# Designing a nanobody against a Zobellviridae coil containing protein

The target, a coil containing protein from unclassified Zobellviridae (possibly one domain of it), has the sequence: MTNKVLVSITVGTQEVLDSYGDAYLDSVTNSVILEMTDTWGGASLVCVHGGYMHDDGTFIEEPSHRFEVMVDGTESNLQALRDWAAVVADLYEQVCVLYTEQVLQVGVLINRK

The starting nanobody, numbered sequentially along its chain, is: QVQLQESGGGLVQAGGSLRLSCAASERTAFSKAAGWFRQAPGREREFLAQIISYGDSTYYAESVKDRTTISRDNAKNTVYLEMNNLNADDTGIYFCAASKLYVLVKQEYYDYWGQGTQVTVSS

Backbone model:
Amino acid sequence: MTNKVLVSITVGTQEVLDSYGDAYLDSVTNSVILEMTDTWGGASLVCVHGGYMHDDGTFIEEPSHRFEVMVDGTESNLQALRDWAAVVADLYEQVCVLYTEQVLQVGVLINRK
Amino acid sequence: QVQLQESGGGLVQAGGSLRLSCAASERTAFSKAAGWFRQAPGREREFLAQIISYGDSTYYAESVKDRTTISRDNAKNTVYLEMNNLNADDTGIYFCAASKLYVLVKQEYYDYWGQGTQVTVSS
């Protein structure tokens, strides 16, 4: 039995919005959610806003989408999600994405009564 | 083995319309995404339209969205492209494509391609 892992993929949205507009951003975001749902059983989208300092001292503030999914922490699932994260970066015209794995003590669906 | 076959190309008068069909050899070919692309001589292949199986959602390239429709017929395992008000810039080879993913626009994510059909718009 492997632990459940919460995987998060956080990707900036400003380049897509500027280059292709709202319709494209909505379409690619929907496609990412659908693919993750079909492949790993679900996907949550969290819209976030953050900032970081560029190497040249420029402050960069950007909106981002964070896609989250809970999976069995098998090597196969985690490698597939890392590979998928690279696809997400490409779809959003980003050089990279923030990819995180958080091992969960418990991760279960609880049925209603 | 998935095979896609386009039909409906040929010579079309300027101001006219085209309707292309793309039949798939297997029902699963269009289970996620199908798209149409075109390539004019000396130019890069250009995305035109996509339909995804979930709700038959569509997405169109900005340059053609006002005069283009993508649709599908699940019973015939066929995807269609209609384009109106054609002009000389619409001349090229039109390709049908399908993807194993729900991804958009980028041709490198389409796994299956037809051989293409020539459309020539005369003035």

All structures here are predicted, and every outcome is computed from them rather than measured.

## L104G+Y109S

The first mutant, L104G+Y109S, ranks worse than the starting design. Both changes shrink CDR3 side chains that rest on target helices. Binder L104 lies against target S27 and V28, while binder Y109 covers target V87 and L91 and hydrogen bonds to D90. Glycine has no side chain, and serine keeps a hydroxyl but has little reach. The mutant cannot be placed reliably on the target, so the cost of each change is unknown, and the starting sequence remains the working design.

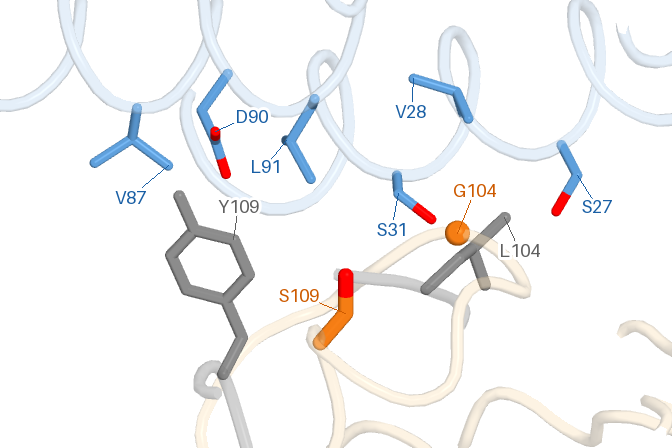
L104G+Y109S near target S27, V28, V87, D90 and L91, with old side chains in gray, new ones in orange and target residues in blue. These views use one predicted model apiece and draw its polar contacts as dashes; a bond that most other predictions lack is treated as absent in the text.

## I52V+Y102W

Predicted affinity is lower for I52V+Y102W, and the pair is dropped. Binder I52, in CDR2, only grazes target N30 and L34. Binder Y102, in CDR3, is far more involved: it fits against target S31, L34, E35 and D38 and makes backbone hydrogen bonds with S31 and E35. A bulkier tryptophan may disturb this close fit, but no dependable binding mode emerges, and a cost from the shorter valine cannot be excluded.

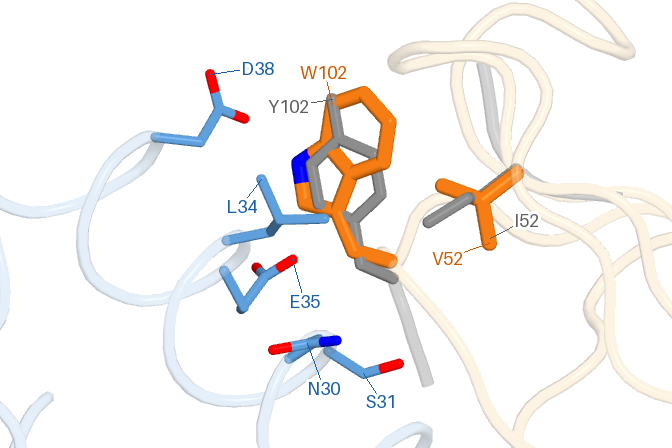
I52V+Y102W beside target N30, S31, L34, E35 and D38.

## K100S+L104V

The CDR3 pair K100S+L104V is predicted to be neutral. Serine at binder position 100 brushes target E35 just as lysine did. Valine at 104 keeps the contact with target V28 and exchanges S27 for Y24, while binder K106 stops packing against target D90. Neither original side chain appears essential, although opposing effects could cancel. The working design is unchanged.

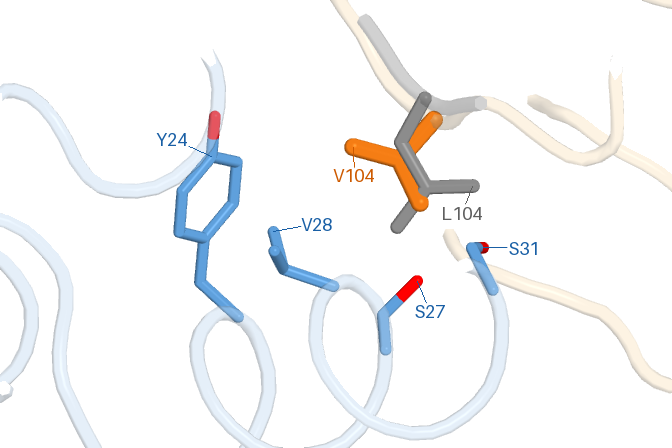
L104V with target Y24, S27, V28 and S31.

## G55D+L104G

G55D+L104G ranks better and becomes the working design. In CDR2, binder position 55 goes from no stable contact to a marginal one with target N30. In CDR3, glycine gives up the leucine's packing on target S27 and V28. These contacts do not explain the gain, although glycine might let the loop adopt a more comfortable backbone shape. Since L104G is tolerated here, Y109S becomes the likelier cause of the first mutant's decline.

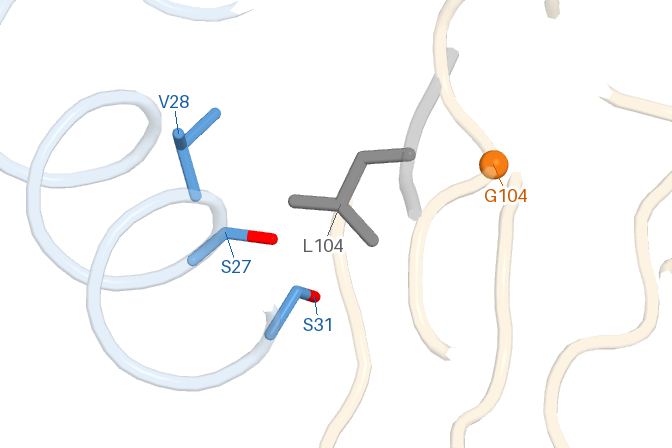
L104G next to target S27, V28 and S31.

## Y54L+K100T

The combination Y54L+K100T is predicted to be deleterious and is not kept. Leucine at CDR2 position 54 still lies against target L34, as tyrosine did. Threonine at binder position 100 loses the lysine's faint contact with target E35, and binder V103 gains packing on target S31. So little is lost at the interface that the cause is unclear, and it could lie with either change.

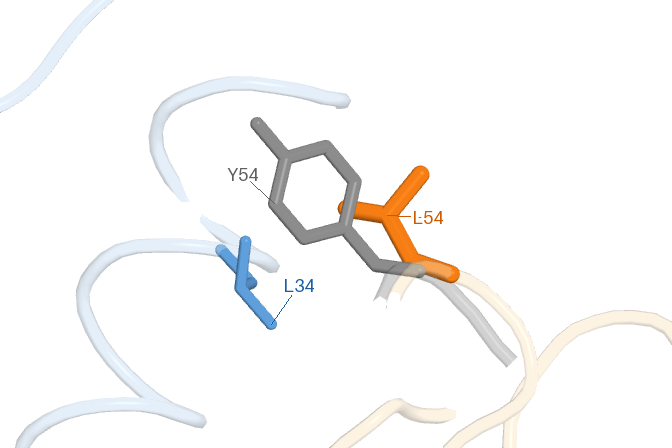
Y54L alongside target L34.

## Y109F

With Y109F alone, predicted affinity is much lower, so the working design retains tyrosine. Phenylalanine lacks only the hydroxyl, but without it binder residue 109 cannot hydrogen bond to target D90. The ring now rests on target D90 and L91 and leaves V87.

The disturbance spreads along CDR3. Binder K106 loses its hydrogen bond to the backbone of target D90, and binder V103 leaves target L91. The backbone hydrogen bond with target S31 passes from binder Y102 to V103. The hydroxyl therefore seems to fix the position of the ring and, through it, much of the loop.

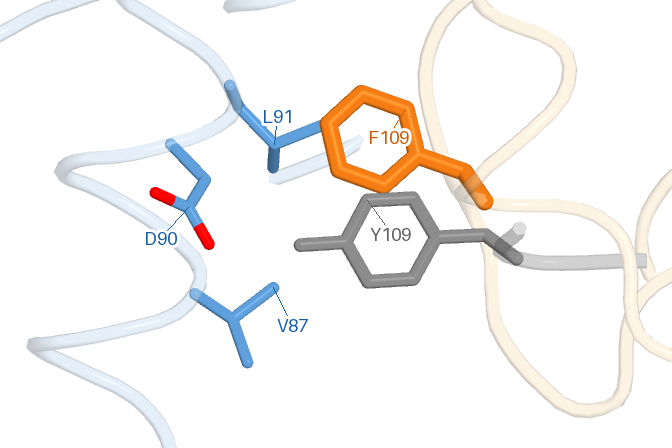
Y109F with target V87, D90 and L91.

## Y54D+L101D

Y54D+L101D ranks far worse and is discarded. Originally binder Y54 covers the hydrophobic target L34, and binder L101, in CDR3, lies along target E35. The mutant has no reliable modelled arrangement, but chemistry argues against both changes. One aspartate would put a charge against a nonpolar side chain, and the other would face a carboxylate that repels it.

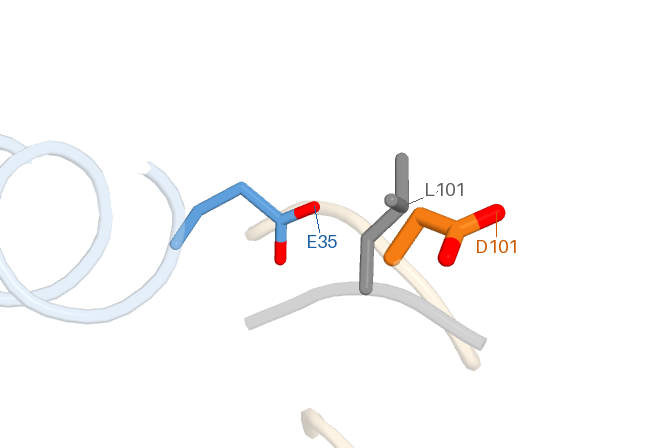
L101D next to target E35.

## L101E

A large fall in predicted affinity also follows L101E, which is set aside. The binder's leucine packs against target E35 without bringing any charge to it. Glutamate is long enough to cover a similar distance, but ends in a second negative group. The complex again cannot be modelled with confidence, so repulsion is an inference. This single change does show that an acid at 101 is enough to upset the predicted interface.

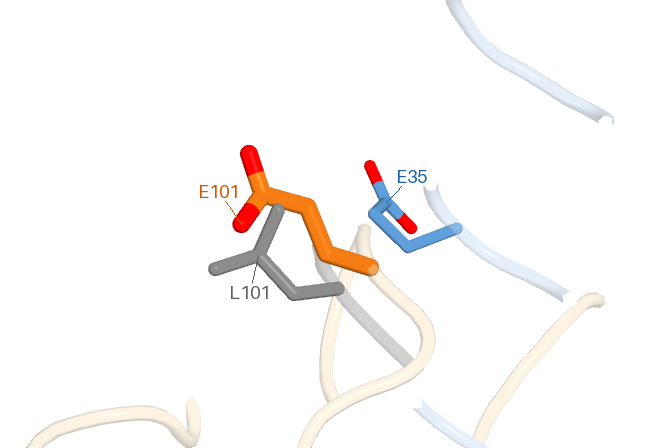
L101E next to target E35.

## I52S+Y54T

The CDR2 mutant I52S+Y54T is predicted to be strongly deleterious and is not carried forward. In the working design, binder I52 lightly touches target S31 and L34, whereas serine makes no lasting contact. Threonine at 54 still reaches target L34. The loss of contact is modest for so large an effect. One possibility is that two small polar residues shield L34 poorly, and another is that isoleucine supports the shape of CDR2.

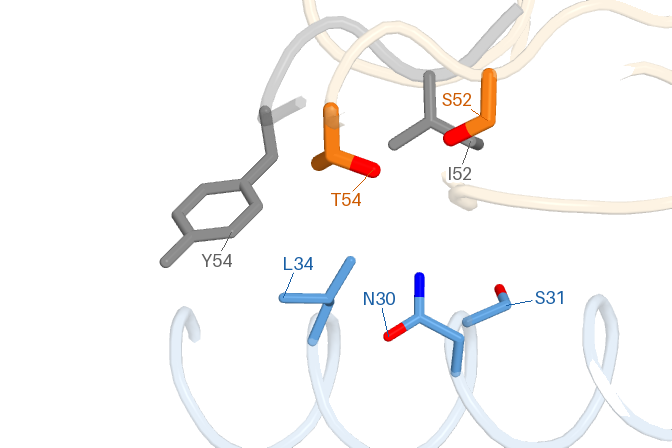
I52S+Y54T near target N30, S31 and L34.

## Y109R

Y109R ranks worse than the working design, which stays as it is. Arginine packs on target D90 and forms a salt bridge with it, but abandons the tyrosine's contacts with target V87 and L91. Binder Y102 also loses its backbone hydrogen bond with target S31. Read together with Y109F, this suggests that the site needs both a ring for the nonpolar patch and a donor for D90, and that a charge pair does not replace the combination.

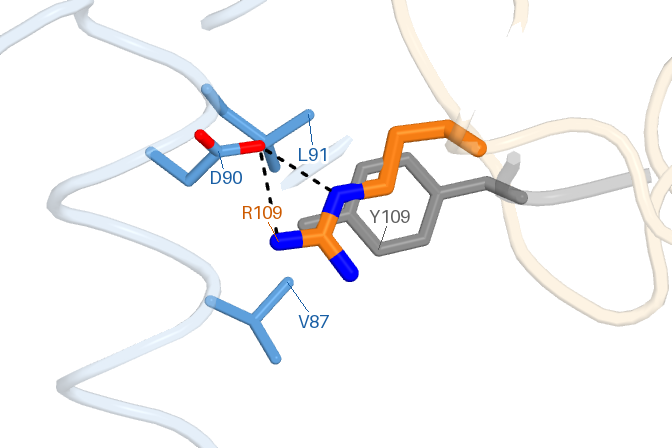
Y109R with target V87, D90 and L91.

## E108K

Predicted affinity is higher with E108K, which joins the working design. Binder E108, in CDR3, sat close to the like charge of target D90 in the starting design and has no stable contact just before this change. Lysine forms a salt bridge with D90, a plausible source of the gain. Unlike Y109R, this change adds a positive partner for D90 while leaving the neighbouring tyrosine in place.

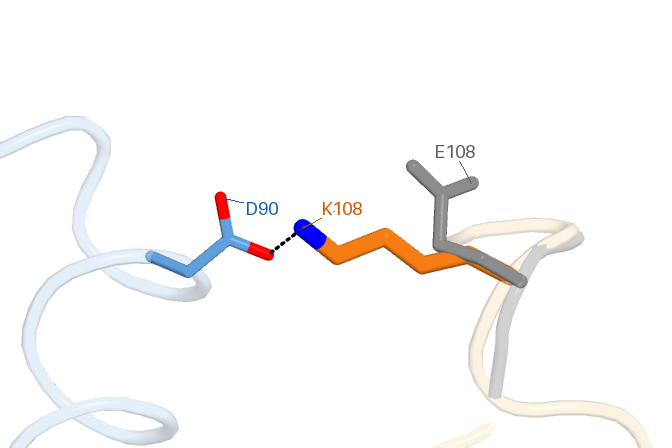
E108K beside target D90.

## D55G+Q107E

D55G+Q107E leaves predicted affinity about the same and is not adopted. Restoring glycine at binder position 55 removes the slight contact with target N30. At CDR3 position 107, neither glutamine nor glutamate engages the target consistently. The aspartate thus looks dispensable, which hints that L104G supplied the earlier gain, although the accompanying Q107E prevents a clean comparison.

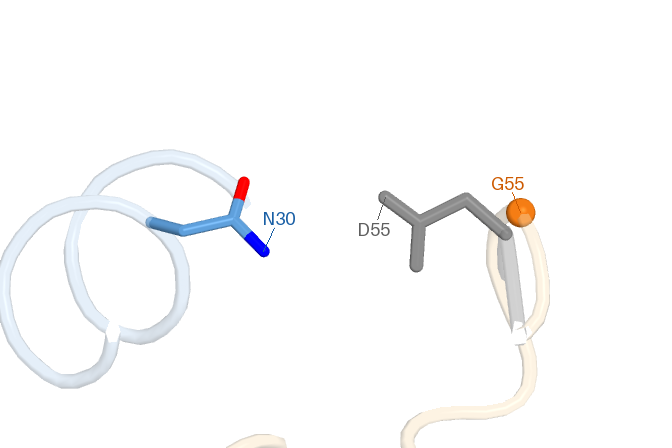
D55G near target N30.

## L101S+Y109H

L101S+Y109H ranks far worse, and neither change is retained. Serine at binder position 101 scarcely reaches target E35, and binder K32, in CDR1, loses its salt bridge to that residue. Histidine at 109 keeps contact with target L91 but loses both V87 and the hydrogen bond to D90, perhaps because it is shorter than tyrosine. Two regions weaken together, so the cost cannot be divided. The lost salt bridge suggests that L101 may help hold target E35 where K32 can reach it.

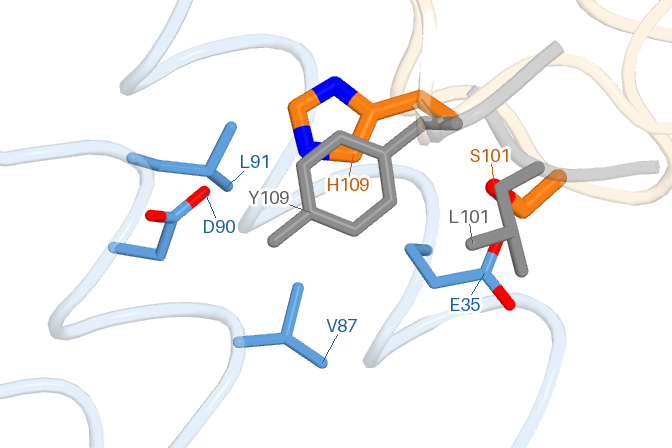
L101S+Y109H with target E35, V87, D90 and L91.

## K32Y+V105R

Predicted affinity is far lower for K32Y+V105R, and the working design stands. Binder K32 forms salt bridges with both target E35 and D38, which an uncharged tyrosine cannot do. Binder V105, in CDR3, sits against target Y24, where arginine would put a long, charged side chain in place of a compact nonpolar one. Either could be damaging, and the mutant gives no trustworthy structure to distinguish them.

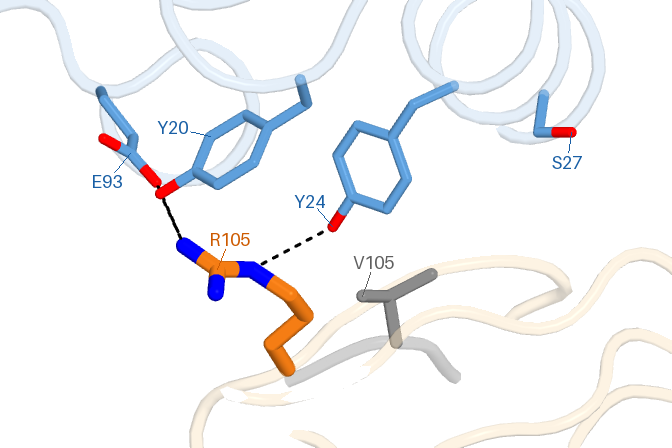
V105R near target Y20, Y24, S27 and E93.

## K106E+K108E

The double charge reversal K106E+K108E is predicted to be strongly deleterious and is dropped. Binder K106 forms salt bridges with target D90 and the loop residue E93, and also hydrogen bonds to the backbone of D90. Binder K108 supplies another salt bridge to D90. Glutamates would turn these attractions into repulsions, consistent with the lack of a well-defined modelled complex. Since K108E also undoes an earlier gain, the share due to K106E is not isolated.

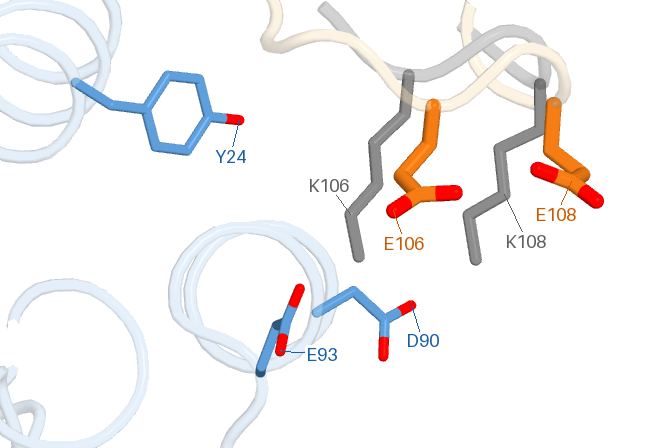
K106E+K108E near target Y24, D90 and E93.

## Q107D

Q107D ranks worse, so glutamine stays. Neither side chain makes a stable contact with the target, yet the interface shifts elsewhere. Binder Q50, in CDR2, loses a hydrogen bond to target S27, binder Y102 loses its backbone hydrogen bond with target S31, and binder V103 leaves target L91. Binder Y109 gains some packing on target D90. Charge alone is an unlikely explanation, because the mutant containing Q107E was neutral. The shorter aspartate may instead alter the conformation of CDR3.

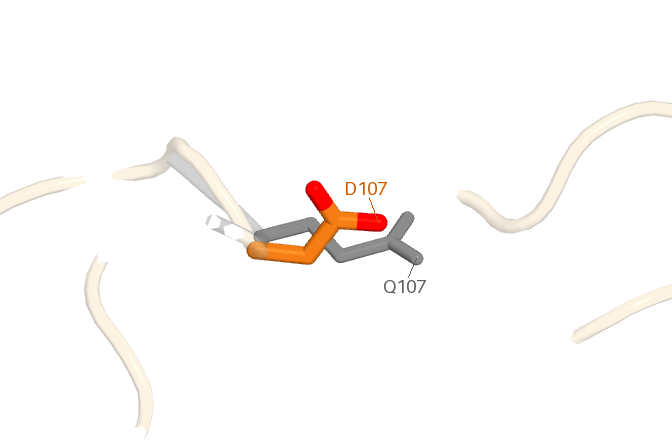
Q107D, with no target residue close enough to be drawn.

## A33L+Y54V

A33L+Y54V is predicted to be beneficial and becomes the working design. Binder position 33, in CDR1, has no stable target contact as either alanine or leucine, and valine at 54 preserves the packing on target L34. The new contacts appear elsewhere: binder I52 now packs on target L34, binder S57 hydrogen bonds to target N30, and binder V103 reaches target W84.

The pair may let the loops settle closer to the target, but neither change can be credited alone. Leucine, aspartate and threonine at 54 all appeared in mutants that ranked worse, each with a different second change, so there is no simple rule that smaller is better here.

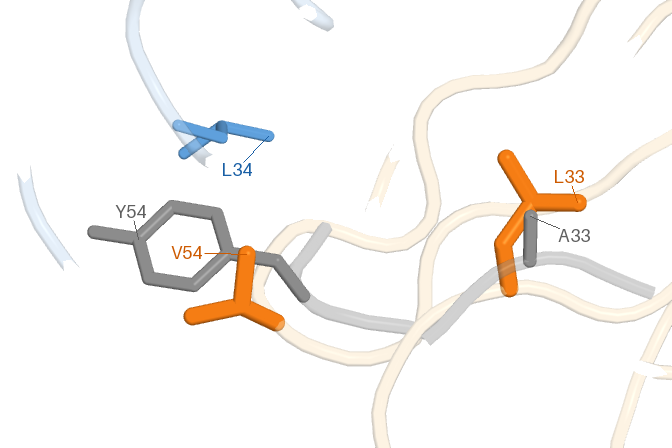
A33L+Y54V with target L34.

## The final design

The best design overall carries A33L+Y54V+G55D+L104G+E108K. It ranks far better than the starting nanobody, and its interface is predicted with confidence.

Its sequence is: QVQLQESGGGLVQAGGSLRLSCAASERTAFSKLAGWFRQAPGREREFLAQIISVDDSTYYAESVKDRTTISRDNAKNTVYLEMNNLNADDTGIYFCAASKLYVGVKQKYYDYWGQGTQVTVSS

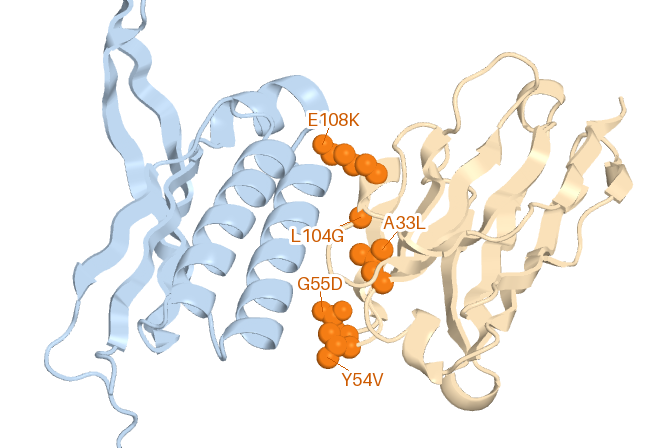
The whole final complex, with the target in pale blue, the binder in pale orange and the side chains that differ from the start as orange spheres.

## What the predictions favor against this target

The predictions favor positive charge opposite two acidic patches. Binder K32 pairs with target E35 and D38, while binder K106 pairs with target D90 and E93 and K108 adds a bridge to D90. Position 109 favors tyrosine, whose ring covers target V87 and L91 while its hydroxyl bonds to D90. Position 101 favors the uncharged bulk of leucine against target E35, and next to it binder Y102 combines packing with backbone hydrogen bonds to target S31 and E35.

Around these positions, the best model places nonpolar binder residues on nonpolar surface: I52 and V54 on target L34, V103 on target W84 and L91, and V105 on target Y24. Binder Y59 covers target A23, Y24 and S27, and binder Q50 and S57 hydrogen bond to target S27 and N30, respectively. Position 104 needs no side chain.

The predictions argue against acids at binder positions 101, 106 and 108, against replacing Y109, and, less certainly, against tryptophan at 102 or small polar residues at both 52 and 54. Positions away from the target also need care, since aspartate at 107 lowers predicted affinity without making a stable contact of its own.